A lysine juts from a largely hydrophobic stretch of helix at the centre of this binding site, with alanines, leucines and a valine around it. The target is a DUF2267 domain-containing protein, and the binder is a three-helix minibinder.

Target sequence: MQDELTAAIAEDLGINGLPPKEQQELITQFGEVALKAATLAVFEKLVPEKRDEFAKLAGAGDANALKVFLDHEVPAHETVVKAAVADEIKRFKDFQSRDAV

Starting binder: MSIELKILLKLVIHLAKKVAAGNFSPDEEIESDNPTVKKYDKYLKKRSKKLKKKLIKKGMPNLEAVLIAAILVGAIVLALQ

This is the structural model for those sequences.
């Protein structure tokens, strides 16, 4: 069963014409790409001296502490994350366009 | 909520389920005989590995990098609500 969130994502990625099961699987794979891209983008904005602290806080799994840290050390982290994911969406859609041959 | 954050939210939920079940296996190959699905999976897998290598170069632990990103997305989504 495909939920509303999955359907919205599939439409935006240009894969809503594929069978529902394959849509879900591709969204998961794209999500892993997007997650790595967002993490890399945030990590690149951190001063090198703070990278170990970021890793320690993130490894502890405390979302509130991590948000407080990122608000202070990377003030635009939401924008950075959105831009990184948007770039991956564009790359994937560009690949689809070339694959149409 | 932006589509970018919706994608990351879905992944966070999916990863949390896999971690709870003890079945966490990133970059899992999609089993399908659909040629388009196989091409897209191959592209995404290649892209994922390239990004993983860059994260490792920056000193991010391999497994923990994925978990860290899942927590990061969760924190951002909570801040937006």
């Amino acid at each position: 069963m495909q939920d509303e969130l999955t359907a919205a994502i599939a439409e935006d990625l240009g894969i809503n014409g594929l069978p529902p099961k394959e849509q879900q699987e591709l969204i998961t794979q794209f999500g892993e790409v997007a997650l790595k891209a967002a993490t890399l983008a945030v990590f690149e904005k951190l001063v090198p001296e703070k990278r170990d602290e970021f890793a320690k806080l993130a490894g502890a799994g405390d979302a509130n502490a991590l948000k407080v840290f990122l608000d202070h050390e990377v003030p635009a982290h939401e924008t950075v994350v959105k831009a990184a994911v948007a770039d991956e969406i564009k790359r994937f859609k560009d690949f689809q366009s070339r694959d149409a041959v | 909520m932006s589509i970018e954050l919706k994608i990351l939210l879905k992944l966070v939920i999916h990863l949390a389920k896999k971690v709870a079940a003890g079945n966490f296996s990133p970059d899992e190959e999609i089993e399908s005989d659909n040629p388009t699905v196989k091409k897209y999976d191959k592209y995404l897998k290649k892209r994922s590995k390239k990004l993983k290598k860059k994260l490792i170069k920056k000193g991010m632990p391999n497994l923990e990098a994925v978990l860290i990103a899942a927590i990061l997305v969760g924190a951002i989504v909570l801040a937006l609500q």

However plausible they seem, all structures and binding effects here are computed predictions, not measurements. Each design makes one replacement in the binder and is compared with the running best, initially the starting sequence.

## Design 1: Val66Arg

With Val66Arg in helix 3, the binder is predicted to bind the target as before. Valine has no steady partner, and the longer arginine only grazes target Ala58. Valine stays.

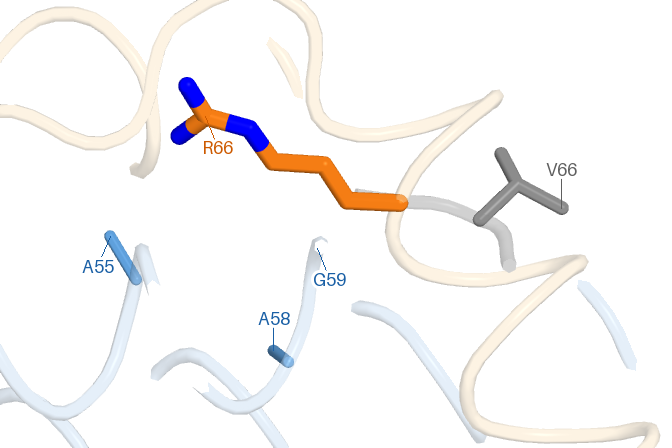
Val66Arg near target Ala55, Ala58 and Gly59, with the old binder overlaid on the new pose, the old side chain gray, the new one orange and target residues blue. Throughout, dashed lines are the polar contacts of just the one model drawn; the description keeps to bonds found in a majority of the models.

## Design 2: Leu8Phe

Our calculations indicate that Leu8Phe, in helix 1, is neutral toward complex formation. The ring keeps target Leu35 and Val85 and trades Ala34 for Val81, apparently an even exchange of hydrophobic contacts. It is not adopted.

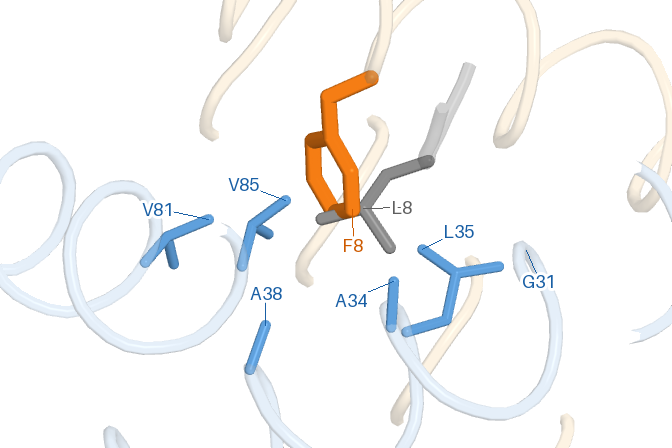
Leu8Phe among target Ala34, Leu35, Val81 and Val85.

## Design 3: Ile7Glu

For the Ile7Glu variant, the modelled interface binds no differently. This helix 1 isoleucine lies against target Ile9, Phe30 and Ile89, whereas glutamate meets Leu5. Contacts shift elsewhere too, perhaps offsetting the lost packing, and the running best stands.

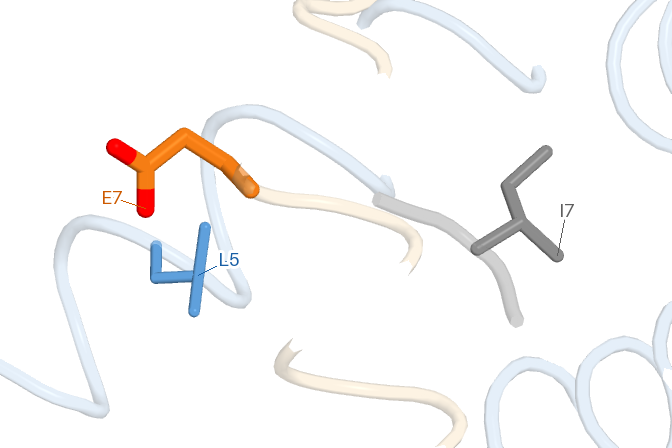
Ile7Glu beside target Leu5, with the old binder overlaid on the new pose.

## Design 4: Ile68Ala

Carrying Ile68Ala in helix 3, the binder is expected to bind as readily as before. Isoleucine only brushes target Ala58 and Gly59, and alanine still brushes Ala58, so there seems little to lose. The replacement is set aside.

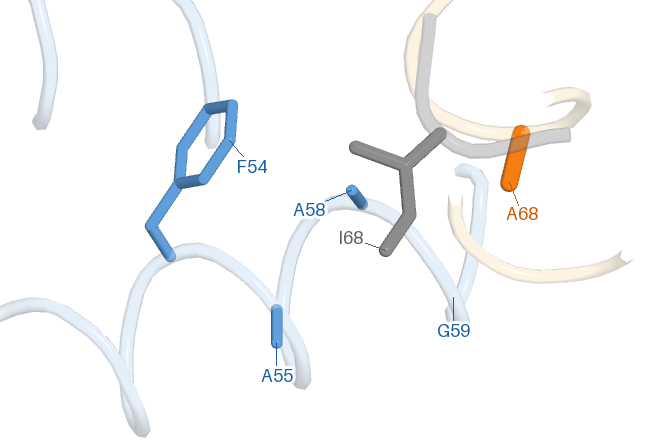
Ile68Ala near target Ala58 and Gly59.

## Design 5: Met60Trp

The calculations find Met60Trp, in the loop before helix 3, neutral toward complex formation. Tryptophan preserves methionine's packing with target Phe43 and Phe54 and adds Thr39. A larger hydrophobic group appears to fit without advantage, so methionine remains.

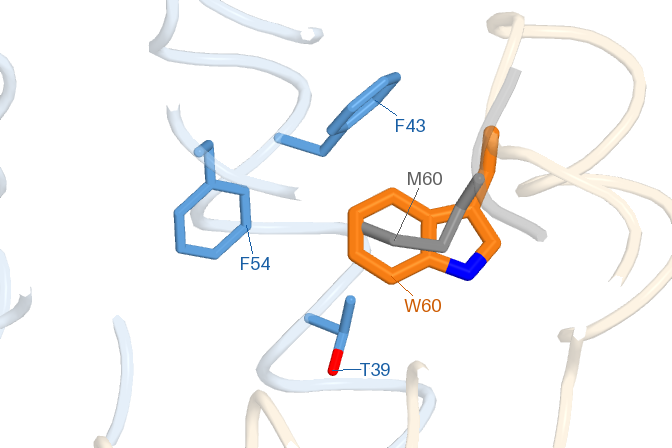
Met60Trp with target Thr39, Phe43 and Phe54.

## Design 6: Ile3Gln

For Ile3Gln, predicted binding is unchanged. Near the start of helix 1, packing against target Ile9 and Asp12 gives way to a hydrogen bond with Asp12, which also gains a salt bridge from binder Lys10. The polar gains may balance the loss, and isoleucine is retained.

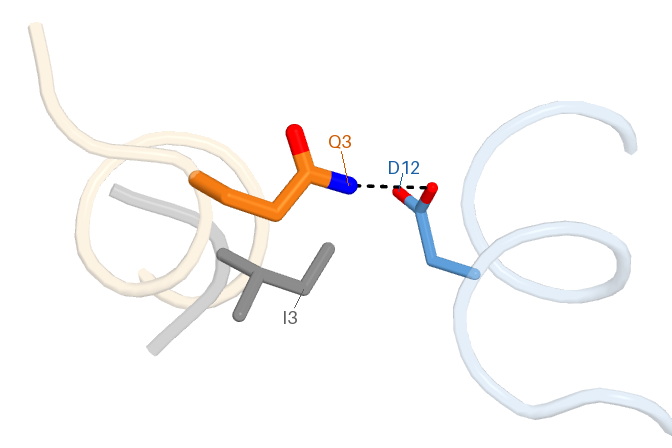
Ile3Gln beside target Asp12, with the old binder overlaid on the new pose.

## Design 7: Lys52Asp

With Lys52Asp in helix 2, the binder is now predicted to bind far more readily. The old lysine rests against target Lys36, the central lysine of the site, bringing two positive side chains together. Aspartate keeps the contact and forms a salt bridge, plausibly turning repulsion into attraction. Nearby, binder Leu55 gains target Phe43, and binder Val66 reaches target Lys36. This design becomes the running best.

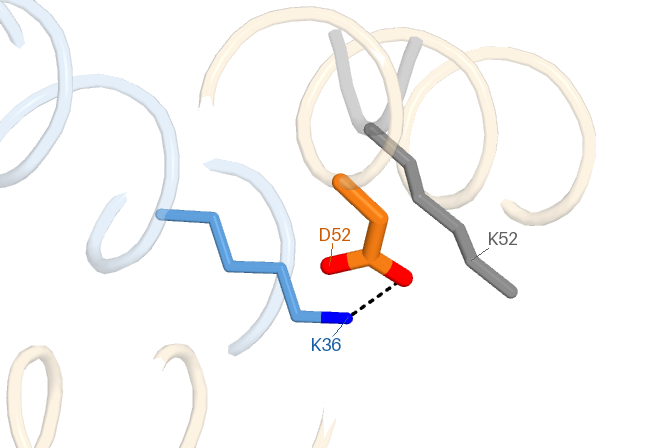
Lys52Asp beside target Lys36.

## Design 8: Lys58His

Our calculations indicate that Lys58His neither favors nor disfavors the complex. At the end of helix 2, lysine touches target Leu40 and Phe43 and pairs with Glu44, but also sits near the positive Arg51. Histidine keeps only Phe43, so losing an attraction and a repulsion together may cancel out. Lysine stays.

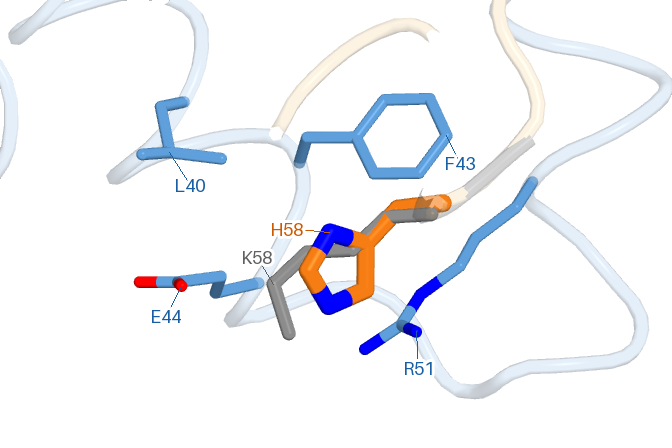
Lys58His with target Leu40, Phe43, Glu44 and Arg51.

## Design 9: Lys10Leu

For the Lys10Leu variant, the interface is predicted to bind about equally well. Both helix 1 side chains contact target Leu5 and Ile9. Leucine picks up Gln2 while giving up Ile27 and a hydrogen bond to Thr6, which suggests that this bond is dispensable. The running best is unchanged.

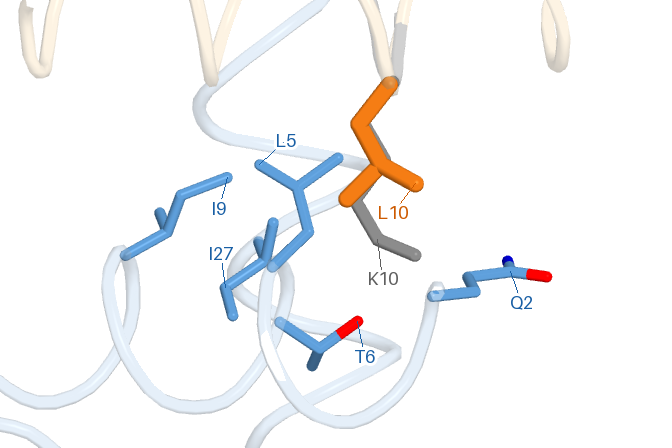
Lys10Leu among target Gln2, Leu5, Thr6, Ile9 and Ile27.

## Design 10: Leu72Gln

With Leu72Gln in helix 3, the modelled binder engages the target as before. Glutamine holds target Gly61 and Leu66 but loses Ala58 and Ala63. A new contact between binder Leu80 and target Lys67 may compensate. Leucine is kept.

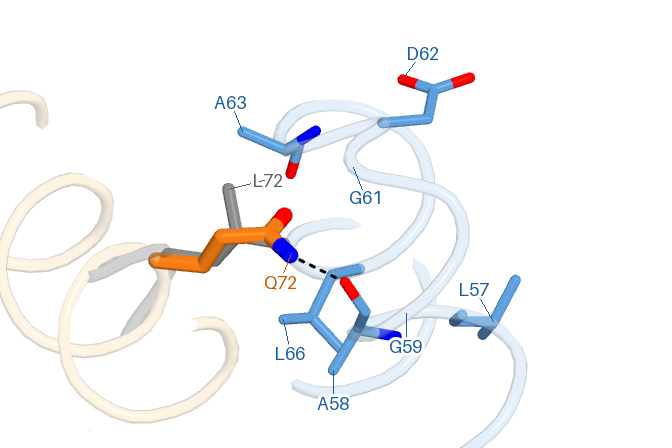
Leu72Gln near target Ala58, Gly61, Ala63 and Leu66.

## Design 11: Met60Leu

The calculations indicate that Met60Leu strongly disfavors complex formation. In the running best, this loop methionine spans target Phe43, Phe54 and Ala55, while leucine reaches only Phe43. Binder Leu55 also loses its hold on that ring. Since tryptophan is tolerated in the starting binder, the position probably needs reach as well as hydrophobicity, and leucine is shorter than either. Methionine stays.

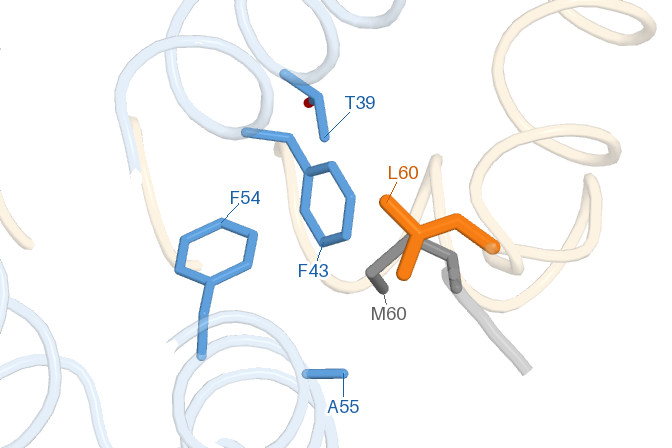
Met60Leu with target Phe43, Phe54 and Ala55.

## Design 12: Asp52Ser

For Asp52Ser, the computed interface binds no differently. Serine replaces the salt bridge to target Lys36 with a hydrogen bond, and binder Ser48 gains a hydrogen bond to target Glu32. This refines the reading of Design 7: because a neutral residue does about as well, much of that gain likely comes from removing the binder's lysine. Aspartate is carried forward.

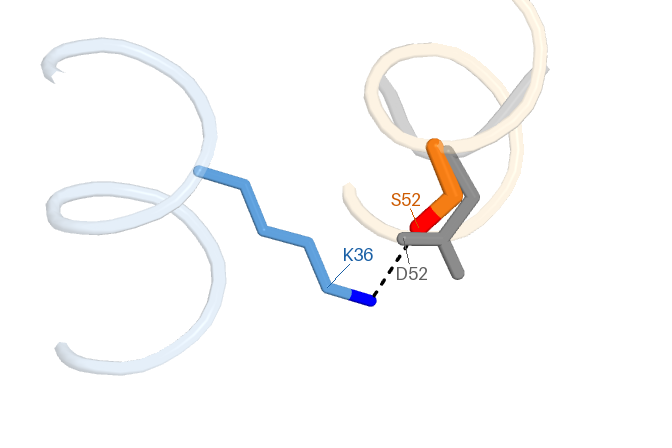
Asp52Ser beside target Lys36.

## Design 13: Ala70Trp

Bearing Ala70Trp in helix 3, the binder is predicted to bind far less readily. Alanine touches only target Leu35, while tryptophan adds Thr39, Val42 and Val81, with a hydrogen bond to Thr39. Elsewhere, binder Leu55 loses target Phe43, and binder Lys58 loses its salt bridge to target Glu44. The bulky ring may gain its own contacts by disturbing the fit of helix 2. Alanine remains.

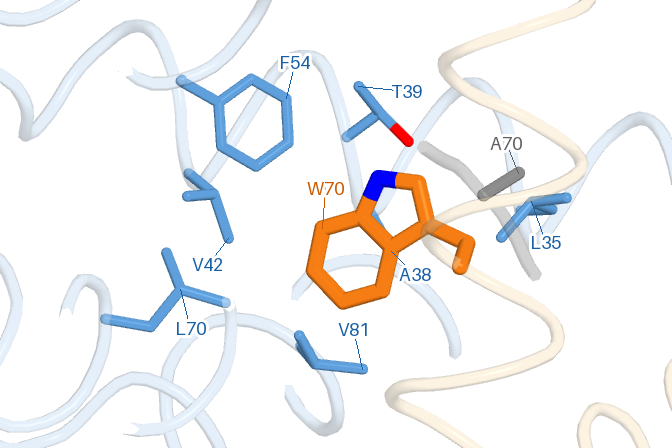
Ala70Trp among target Leu35, Thr39, Val42 and Val81.

## Design 14: Ile3Leu

Our calculations rate Ile3Leu neutral toward complex formation. Leucine retains target Ile9 and Asp12 and adds Ile89. Together with the glutamine variant, this suggests a permissive position at the tip of helix 1. The running best stands.

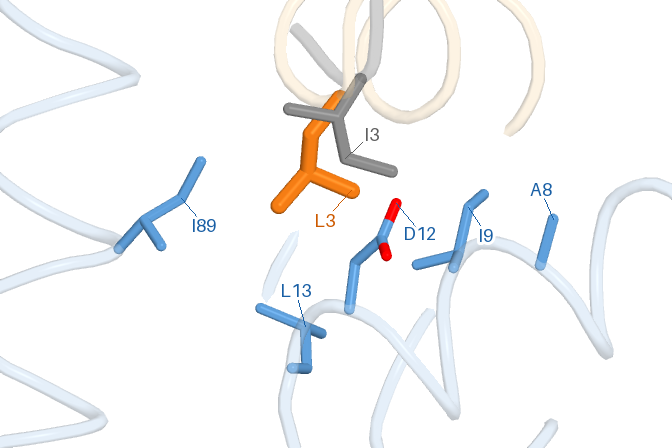
Ile3Leu near target Ile9, Asp12 and Ile89.

## Design 15: Leu8Ile

For the Leu8Ile variant, the interface is predicted to bind better. In the running best, this helix 1 leucine meets only target Val81, whereas isoleucine settles against Leu35 and Val85. Branching closer to the backbone may suit this hydrophobic patch. Phenylalanine reaches the same pair without benefit in the starting binder, so shape or background probably matters beyond the contacts themselves. Ile8 joins Asp52 in the running best.

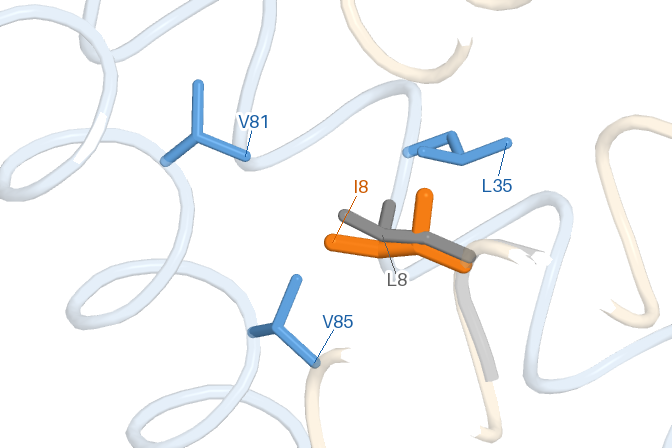
Leu8Ile with target Leu35, Val81 and Val85.

## Design 16: Glu4Leu

With Glu4Leu in helix 1, the binder is expected to bind less readily. Both side chains lie against target Val85 and Ala86, so the direct contacts do not explain the drop. Binder Leu5 loses target Lys82 and binder Ile7 loses target Val85, which may reflect a shifted helix. Glutamate is kept.

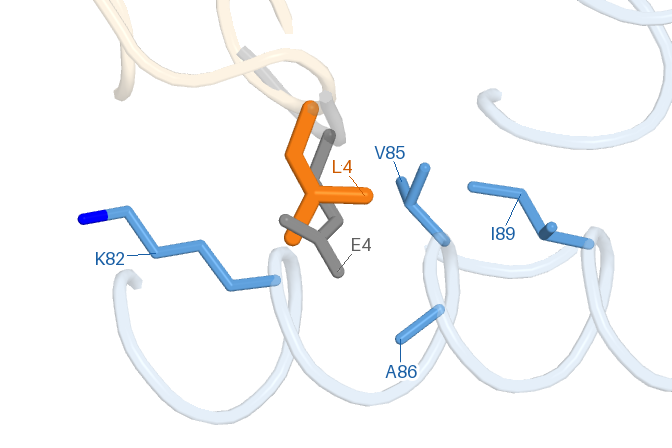
Glu4Leu near target Lys82, Val85, Ala86 and Ile89.

## Design 17: Lys6Glu

The calculations indicate that Lys6Glu, also in helix 1, disfavors complex formation. Packing with target Leu5 and Ile9 persists, but binder Ile7 and Lys10 lose target Val85 and Ile9, respectively. The target's first helix carries several acidic residues, including Asp12, so an added negative charge may be unwelcome. Lysine stays.

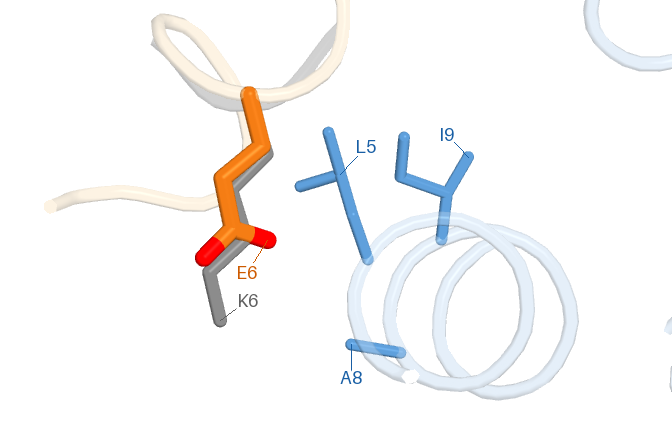
Lys6Glu beside target Leu5, Ala8 and Ile9.

## Design 18: Leu11Gly

For Leu11Gly, the modelled interface binds better. Leucine in helix 1 presses on target Thr28, Gly31, Glu32 and Leu35, while glycine only skims the last three. Its neighbours take over, with binder Val12 meeting target Leu35 and binder Leu15 meeting target Glu32. Glycine usually costs helix stability, but here removing the side chain may let the helices sit closer. The replacement is carried forward.

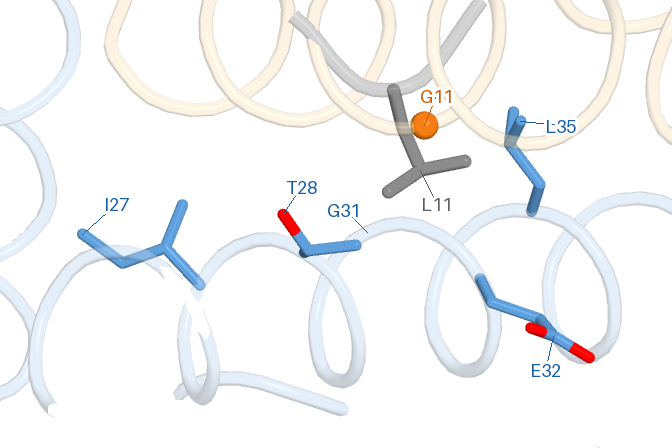
Leu11Gly facing target Thr28, Gly31, Glu32 and Leu35.

## The overall best and what the target wants

The best design is Leu8Ile/Leu11Gly/Lys52Asp, which is predicted to bind far better than the start and has a confidently modelled interface.

Final binder: MSIELKIILKGVIHLAKKVAAGNFSPDEEIESDNPTVKKYDKYLKKRSKKLDKKLIKKGMPNLEAVLIAAILVGAIVLALQ

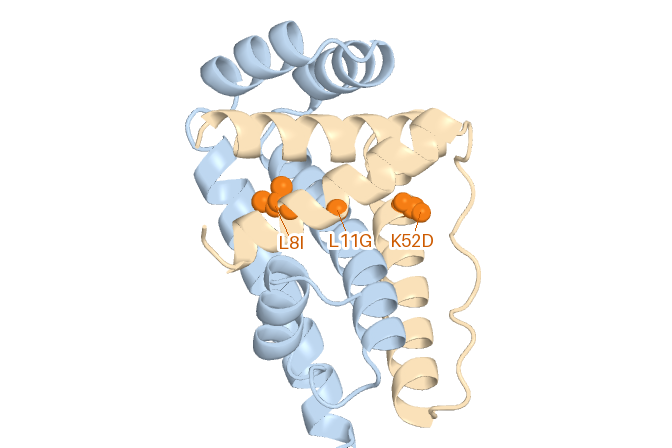
The whole final complex, with the target pale blue, the binder pale orange and the side chains that differ from the start as orange spheres.

The predictions favor a short acidic or polar residue at binder position 52, opposite target Lys36, and a hydrophobic side chain at position 60 long enough to reach both target Phe43 and Phe54. Around target Leu35, they favor isoleucine at binder position 8 and very small residues at 11 and 70. They also favor keeping binder Glu4 and Lys6. Binder Tyr40, Tyr43 and Leu44 cover the hydrophobic surface around target Phe92, though no replacement tests their importance, while binder positions 3, 7, 10, 58, 66, 68 and 72 tolerate the replacements tried.

The choices to avoid in the binder, by these predictions, are chiefly lysine at 52, leucine at 60 and tryptophan at 70, followed by leucine at 4 or 11 and glutamate at 6. Compatible charge and a close fit appear to matter more to this target than how many residues any one side chain touches.